User: The site I'm looking at mixes a helix crowded with negative charge, loops carrying lysines, and a few greasy patches. The target is UPF0235 protein ENN67_07295, a bacterial protein, and the binder is a nanobody. Each chain is numbered sequentially from its first residue.

Target: MSEISISETGNSVEFDVIVKPKARNNAILGVHDNAIRIGVSAAPEKGKANDAVIKLLSKLLKIPVSDIQIESGETSRRKRIKVIGVKPEEIKELIKEQS

Starting binder: DVQLVESGGGLVQPGGSLRLSCAASGRGFALYSFGWFRQAPGKAREFVVAIIPNGRTYDAVSLEGRFTISRDNAKNTVYLQINSLRPEDTAVYYCASFRGRRDDLLELIAAFEYWGQGTLVTVSS

Folding the sequences together gives this model.
């Protein structure tokens, strides 16, 4: 499995995501270039892909959407994600579970 | 699916301490909440303590902080430290788990899905 850097600050973690729009399903596709590659079925227009990423992570981690934020890259395929109330091990295990 | 096996039960004297272990098998340990419950003879099973994936813990207020849960994600193991043991602590202790977390105690208690077979703790009178 490719490695991913997960920053921990207080009770939050941050990591990069690379979004692939117009995928068949909303899903984690693996790790590439120090980022979690996420497929979303939404078109690549403002907000729709971002909402799909947030909802997918909320579902998989069992946390509220309000605890997941896009810190940078709102209009870019590569995004910095902040997740409140989780530990890095949870993100690493999620990638392993979904791969 | 998670399989849970408790160990560490036995006969102890009042005022002593005991550490129970719960070995969890299956994938995704770091994504699960764990809890300890106990059932004394002739009584209903009662909640003791729980820990959610981020390490936050919940305990039954009536137990006066004598029971501490911890987790070791590297060993896929959950522990229960019991201090200042009393004869009324005599019970079968069960480890339980579910994937995810809850922030409300009553919802958390109701969410436990997987259960171990239990380990007996006997505190001499």
């Amino acid at each position: 499995m490719s490695e991913i850097s997960i920053s921990e600050t207080g009770n939050s973690v941050e990591f990069d995501v690379i979004v692939k729009p117009k995928a068949r399903n909303n899903a984690i596709l693996g790790v590439h270039d120090n980022a979690i590659r996420i497929g979303v079925s939404a078109a690549p227009e403002k907000g729709k892909a971002n909402d799909a990423v947030i909802k997918l992570l909320s579902k998989l981690l069992k946390i509220p959407v309000s605890d997941i934020q896009i810190e940078s890259g709102e209009t870019s395929r590569r995004k910095r994600i902040k997740v409140i109330g989780v530990k890095p091990e949870e993100i690493k295990e999620l990638i392993k579970e979904q791969s | 699916d998670v399989q849970l096996v408790e160990s560490g039960g036995g006969l102890v004297q009042p005022g002593g301490s005991l550490r129970l272990s719960c070995a969890a098998s299956g994938r995704g340990f770091a994504l699960y909440s764990f809890g300890w419950f106990r059932q004394a003879p002739g009584k209903a099973r009662e909640f003791v303590v729980a820990i959610i994936p981020n390490g936050r813990t919940y305990d039954a207020v009536s137990l006066e902080g004598r029971f501490t849960i911890s987790r070791d994600n590297a060993k896929n193991t959950v522990y229960l430290q019991i201090n200042s043991l009393r004869p009324e602590d005599t019970a079968v202790y069960y480890c339980a788990s579910f994937r995810g977390r809850r922030d409300d105690l009553l919802e958390l208690i109701a969410a436990f899905e997987y259960w171990g077979q239990g380990t007996l703790v006997t505190v001499s009178s």

What chemical problem does this surface pose?

Model: It asks for several kinds of chemistry at once. On the target, E89, E90, E93 and E97 line one helix, with L94 among them. Nearby lie L60, K62 and I63, the acidic D67, and a loop through G85 and K87. A binder has to answer the acids without crowding the lysines, and also cover the nonpolar patches.

The starting binder meets the helix with CDR1, where G28, A30 and L31 sit, and the G85 loop with N54 in CDR2. In CDR3, R99 reaches L60 and E97, while R101 reaches I63 and G85. All of this is computed: the complexes are models, and the effects on binding are predictions scored from those models, not measurements.

User: Start with the double mutant P53→S plus R99→F. If it were adopted, would it be worth keeping for binding purposes?

Model: No, predicted binding declines sharply with it. In the starting binder, P53 in CDR2 packs against target E90. R99 in CDR3 hydrogen-bonds through its side chain to the backbone of L60 and forms a salt bridge with E97. With both swaps, the model no longer settles on a confident placement. A likely reason is that phenylalanine has no charge to pair with E97, though the two swaps can't be separated here. The starting binder remains the current lead.

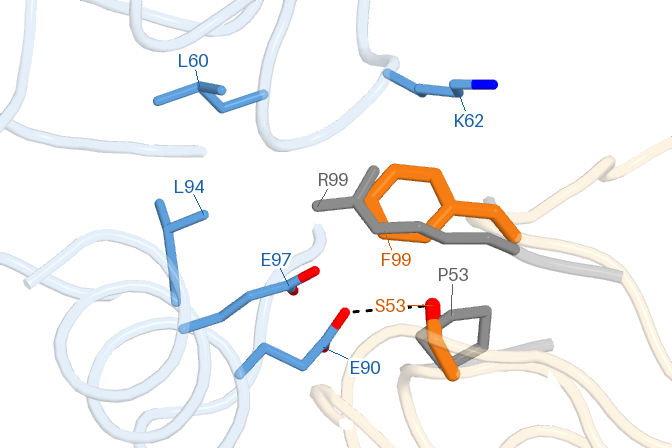
R99→F and P53→S near target residues L60, K62, E90, L94 and E97, with old side chains in gray, new ones in orange and the target in blue. Here and below, any dashes link polar atoms that lie close in one sampled model; the text goes by what most predictions agree on, which may be fewer bonds.

User: Next, R27→H with R101→Q. After these swaps, is binding to the target going down?

Model: Yes, it is predicted to go down, and by a lot. R27 in CDR1 only grazes E93, K96 and E97. R101 does more: it packs on I63, and its side chain hydrogen-bonds to the backbone of G85. The mutant has no dependable modelled interface. Glutamine is shorter than arginine and uncharged, so it may cover I63 less well, but histidine at 27 could also contribute. The current lead is unchanged.

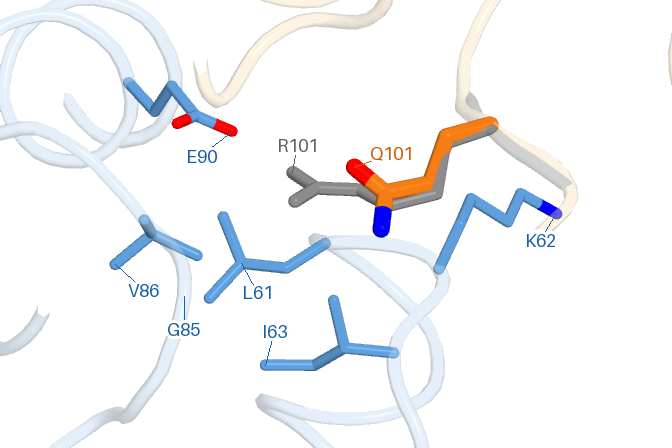
R101→Q laid onto the earlier design's pose, near target residues L61, K62, I63, G85, V86 and E90.

User: Consider R27→G, I52→V and L106→S together. Do they raise, lower, or preserve binding to the target?

Model: They raise it, by a large predicted margin. Yet the contacts at these positions don't explain why. R27 makes only loose contact with E93, K96 and E97, and G27 has no steady contact at all. I52 in CDR2 and L106 in CDR3 touch nothing steadily, before or after. The gain belongs to the trio, with no way to say which swap matters. All three are carried forward in the new current lead. There, R101 is also modelled in a salt bridge with target D67, and R99 also packs on K62.

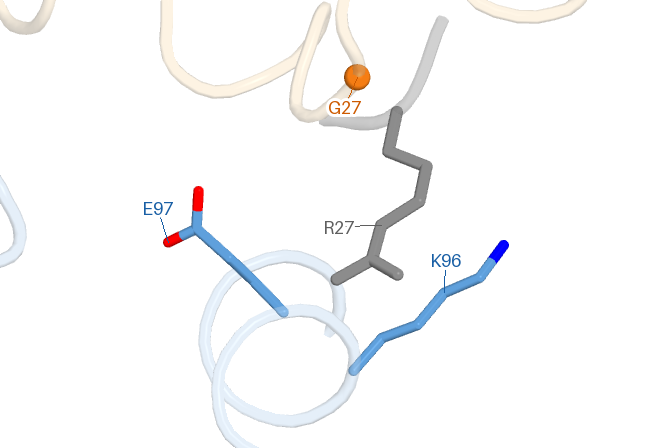
R27→G near target residues K96 and E97.

User: On that lead, take G28→D, R99→S and D103→N. If this mutant were adopted, would it be worth keeping for binding purposes?

Model: No, binding is predicted to fall far below the current lead. G28 sits lightly against E93, and R99 holds L60's backbone, K62 and E97. D103 in CDR3 lies close to D67, an unfavorable pairing of like charges that asparagine would relieve. Even so, the combined mutant loses its confident pose. Serine can't replace arginine's charge opposite E97, which may outweigh any relief at 103. Since the swaps came together, D103→N on its own remains an open question. The lead stays as it was.

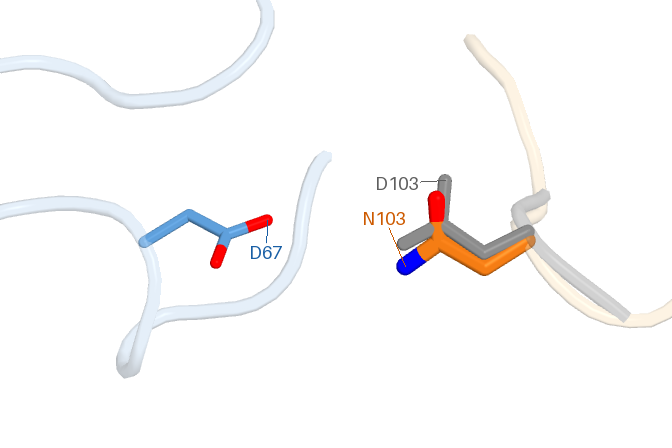
D103→N laid onto the earlier design's pose, near target residue D67.

User: What about L31→F with R101→I? Is the binding going down after these swaps?

Model: Yes, the prediction is a large drop. L31 in CDR1 packs against E90, E93 and L94. R101 packs on I63 and G85, pairs with D67, and hydrogen-bonds to the backbones of I84 and G85. None of this survives in a confident model of the mutant. Isoleucine is nonpolar, so it could still suit I63, but it can't form the salt bridge or those hydrogen bonds. That probably hurts, though the larger, aromatic F31 may share the blame. The current lead holds.

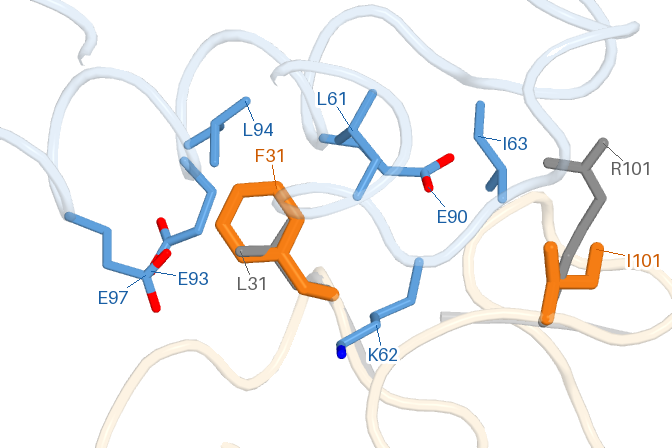
R101→I and L31→F laid onto the earlier design's pose, near target residues L61, K62, I63, E90, E93, L94 and E97.

User: Consider P53→G with R102→K. Does this mutant raise, lower, or preserve binding?

Model: It raises predicted binding, a clear gain though not as large as the previous one. P53's packing on E90 loosens to a light touch on K87 and E90. R102 in CDR3 had brushed K62, and K102 makes no steady contact. Meanwhile R101 gains a backbone-to-backbone hydrogen bond with K62. That new bond may help offset the thinner contact at 53, but the model can't say which swap brings the benefit. Both are carried forward, and this mutant becomes the current lead.

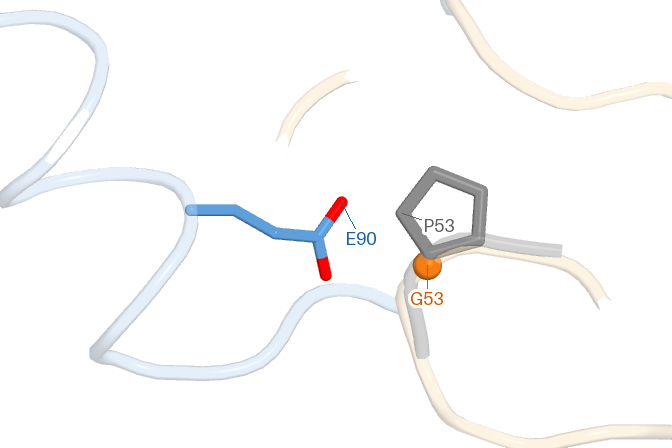
P53→G near target residue E90.

User: Now G28→H and G53→D. If adopted, would they be worth keeping for binding purposes?

Model: No, predicted binding declines steeply. In the current lead, G28's backbone hydrogen-bonds to E93, while G53 lightly touches K87 and E90. The mutant keeps no confident version of either contact. Glycine has no side chain, so histidine adds bulk right beside the helix, which may disturb the fit. D53 changes at the same time, so the loss can't be pinned on position 28. The lead doesn't change.

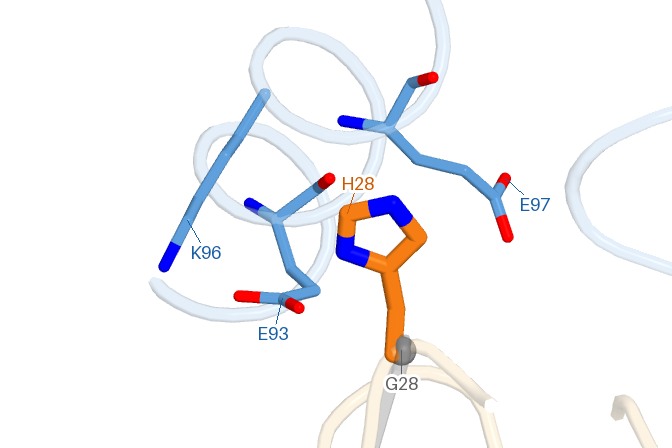
G28→H laid onto the earlier design's pose, near target residues E93, K96 and E97.

User: Take R99→E, G100→K and R101→G. After these swaps, is binding to the target going down?

Model: Yes, far down, according to the prediction. R99 pairs with E97, hydrogen-bonds to L60's backbone and packs on K62. G100 lightly touches L61 and K62. R101 pairs with D67, packs on I63 and G85, and hydrogen-bonds to the backbones of K62 and G85. The mutant has no reliable pose. Glutamate at 99 would place a negative charge where the target already has E97, a plausible source of repulsion, while G101 gives up its side chain entirely. The current lead stands.

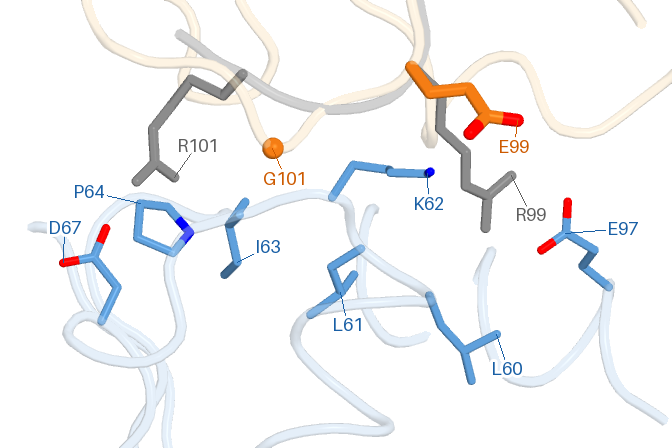
R101→G and R99→E laid onto the earlier design's pose, near target residues L60, L61, K62, I63, P64, D67 and E97.

User: Consider A30→R, N54→A and R99→A. Do they raise, lower, or preserve binding?

Model: They lower it, by a wide predicted margin. A30 packs on E89 and E93. N54 packs on G85 and K87, and its side chain hydrogen-bonds to G85's backbone. R99 holds L60, K62 and E97. An arginine at 30 might look attractive beside two glutamates, but the mutant as a whole finds no confident pose. Alanine can make neither N54's side-chain hydrogen bond nor R99's salt bridge, which probably costs more than extra charge at 30 could return. The lead is kept.

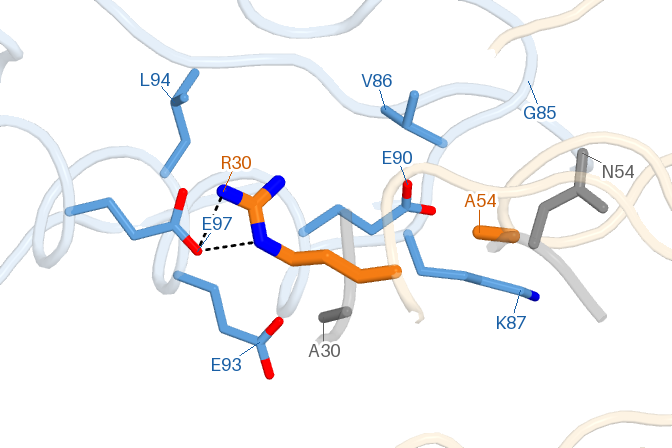
A30→R and N54→A near target residues G85, V86, K87, E90, E93, L94 and E97.

User: How about F29→L with G53→N? If this mutant were adopted, would it be worth keeping for binding purposes?

Model: No, binding is predicted to be much weaker. This one is hard to read from the contacts. F29 in CDR1 only skims E93, and G53 only skims K87 and E90, yet the confident pose disappears. Leucine stays nonpolar but lacks the aromatic ring, and asparagine adds a polar side chain where there was none. Neither change accounts for so large a fall, and the two aren't separated. The current lead remains.

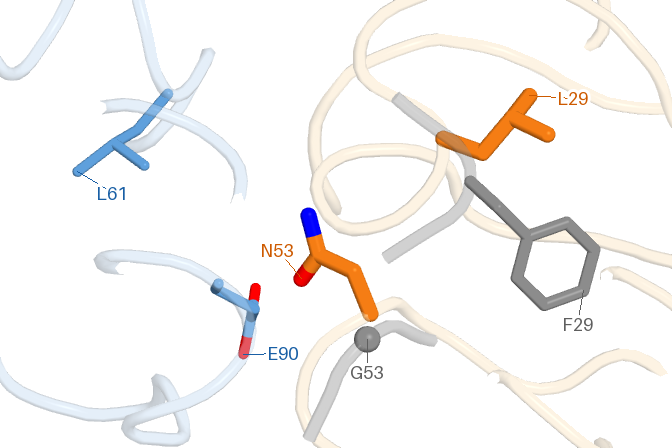
G53→N and F29→L laid onto the earlier design's pose, near target residues L61 and E90.

User: Then A30→G and V52→L. Is the binding going down after these swaps?

Model: Yes, and the predicted loss is large. A30 packs on E89 and E93, and glycine lacks the small side chain that alanine offers there. V52 has no steady contact with the target. Losing one methyl group may weaken the packing, but it seems a small cause for such a big effect, and leucine at 52 is bulkier than valine. The contacts leave the result mostly unexplained. Nothing is carried forward.

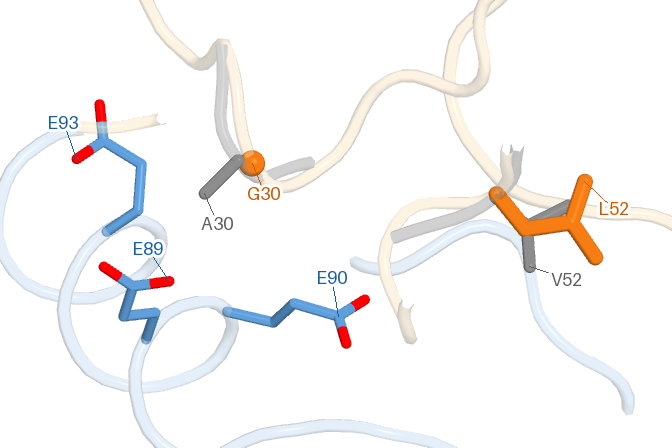
A30→G and V52→L laid onto the earlier design's pose, near target residues E89, E90 and E93.

User: Consider A30→V, R99→K and R101→I. Do they raise, lower, or preserve binding?

Model: They lower it, again by a large predicted amount. A30's packing on E89 and E93, R99's hold on L60, K62 and E97, and R101's links to K62, I63, D67 and G85 all lose their confident modelled positions. K99 keeps the positive charge, so that swap is the milder of the two in CDR3. I101 is uncharged and can't pair with D67, a likely part of the loss. V30 is also bulkier than alanine, and the three effects stay tangled. The lead is unchanged.

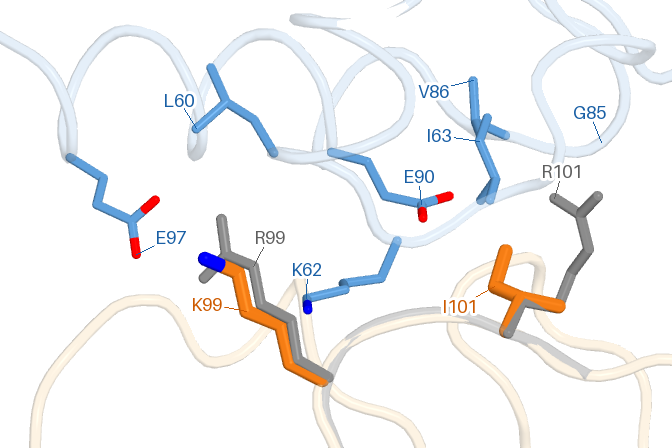
R101→I and R99→K laid onto the earlier design's pose, near target residues L60, K62, I63, G85, V86, E90 and E97.

User: Now G28→I with G53→S. If adopted, would they be worth keeping for binding purposes?

Model: No, the prediction is a steep decline. G28 offers its backbone to E93 in a hydrogen bond, and G53 makes light contact with K87 and E90. In the mutant, neither arrangement is modelled with confidence. Isoleucine is bulky and nonpolar, an awkward presence next to a glutamate, so crowding at 28 is a reasonable suspicion. S53 may matter too. The current lead stays in place.

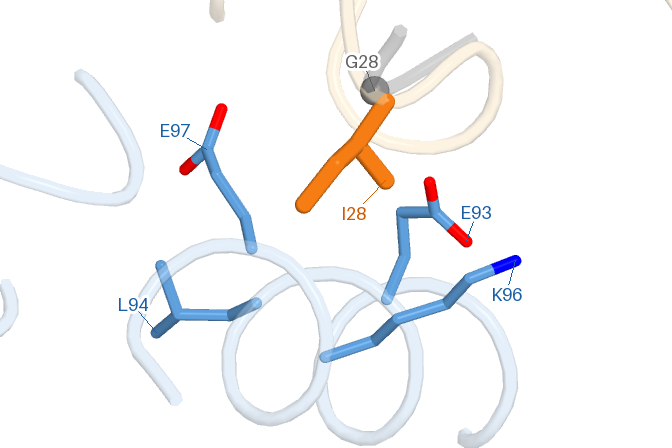
G28→I laid onto the earlier design's pose, near target residues E93, L94, K96 and E97.

User: What of G53→N and R101→K? After these swaps, is binding to the target going down?

Model: Yes, it is predicted to go well down. R101 pairs with D67, packs on I63 and G85, and hydrogen-bonds to G85's backbone, besides its own backbone bond with K62. Lysine keeps the positive charge but has fewer groups able to hydrogen-bond, so charge alone may not be enough at 101. G53's light touch on K87 and E90 is altered as well, which keeps that inference tentative. The mutant is dropped and the lead kept.

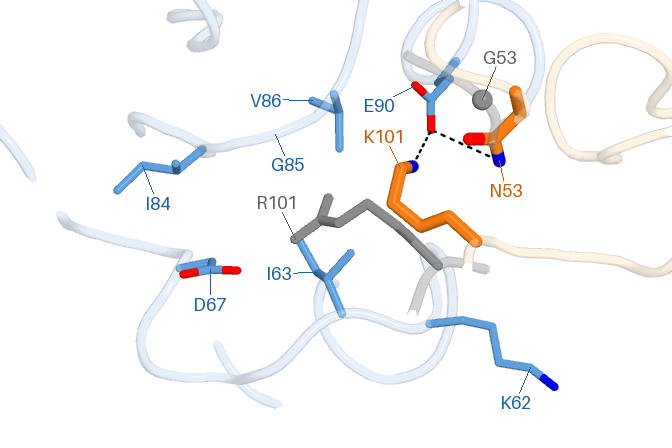
R101→K and G53→N near target residues K62, I63, D67, I84, G85, V86 and E90.

User: Consider G28→S, N54→D and K102→N. Do they raise, lower, or preserve binding?

Model: They lower it, with a large predicted loss. G28 has its backbone bond to E93, and N54 packs on G85 and K87 while its side chain bonds to G85's backbone. K102 has no steady contact to lose. Aspartate is about the size of asparagine but negatively charged, so the neutral amide may be what suits the G85 loop. S28 also puts a side chain where glycine has none, so the cause stays shared. The current lead survives.

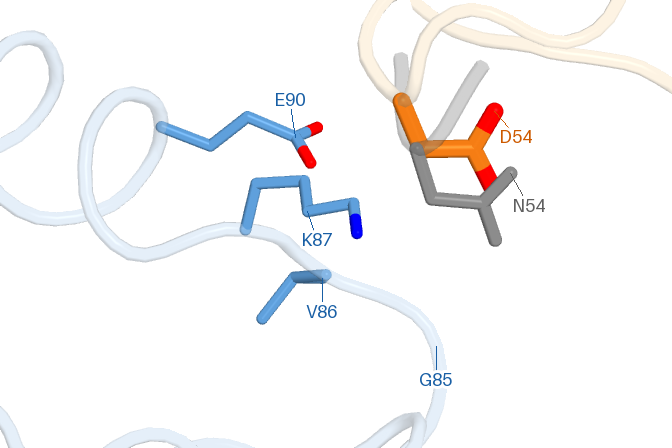
N54→D near target residues G85, V86, K87 and E90.

User: And G28→S, F29→Y and N54→Q? If this mutant were adopted, would it be worth keeping for binding purposes?

Model: No, predicted binding falls far below the lead. The contacts at stake are G28's backbone bond to E93, F29's faint touch on E93, and N54's grip on G85 and K87. None is confidently modelled afterwards. Glutamine keeps asparagine's amide but is longer, so side-chain length may matter at 54. Y29 and S28 changed too, so that remains a guess. The lead is not replaced.

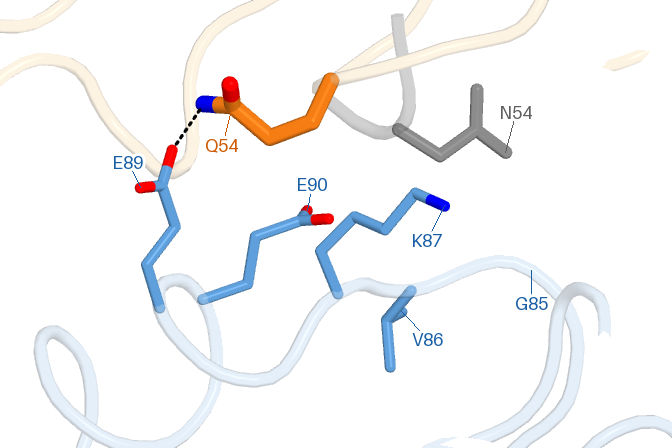
N54→Q near target residues G85, V86, K87, E89 and E90.

User: Which design comes out best overall, and how does it differ from the start?

Model: The best is the lead set by P53→G and R102→K, built on R27→G, I52→V and L106→S. Its predicted binding is far better than the start's, and its modelled interface is confident. N73, in the framework, also packs on E89 and hydrogen-bonds to it.

Best design: DVQLVESGGGLVQPGGSLRLSCAASGGGFALYSFGWFRQAPGKAREFVVAIVGNGRTYDAVSLEGRFTISRDNAKNTVYLQINSLRPEDTAVYYCASFRGRKDDLSELIAAFEYWGQGTLVTVSS

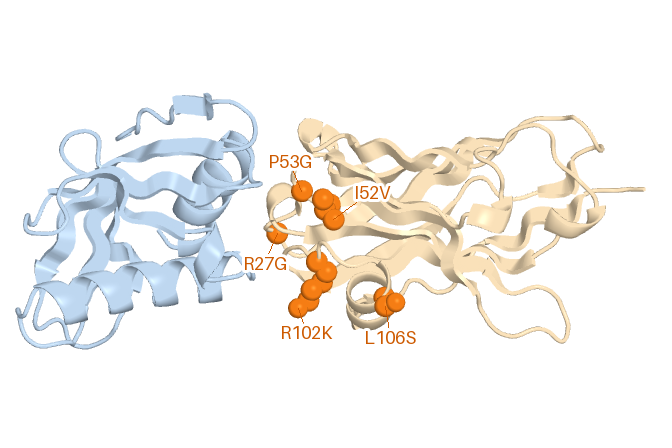
The whole final complex, with the target in pale blue, the binder in pale orange, and the side chains that differ from the start as orange spheres.

User: So what does this target want from a binder?

Model: The predictions favor arginines at 99 and 101 in CDR3. R99 answers E97 and the backbone of L60; F, S, E, A and K all appear in mutants that fall far behind. R101 answers D67, I63 and the G85 loop; Q, I, G and K fare no better. Lysine's failures hint that positive charge alone isn't enough, but every one of these swaps came with others.

At 54, a neutral amide of asparagine's length looks best for the G85 loop, since mutants with A, D or Q there all lose. Near the acidic helix, the predictions favor compact residues: glycine at 28, where D, H, I and S all fail in company, and alanine at 30, where G, V and R do. L31 supplies nonpolar cover for L94, and its one replacement, F, was never isolated.

Glycine at 53 belongs to the best design, and later mutants with D, N or S there all lose, again alongside other swaps. Residues 27, 52, 102 and 106 make little or no steady contact, yet changes there belong to the mutants that gain, so improvement needn't come from a new contact at the swapped position.

What to avoid, then, is giving up the CDR3 arginines, adding bulk at 28, or placing negative charge opposite the target's acids. D103 still sits near D67, so relieving that pair without disturbing G28 or R99 remains untested.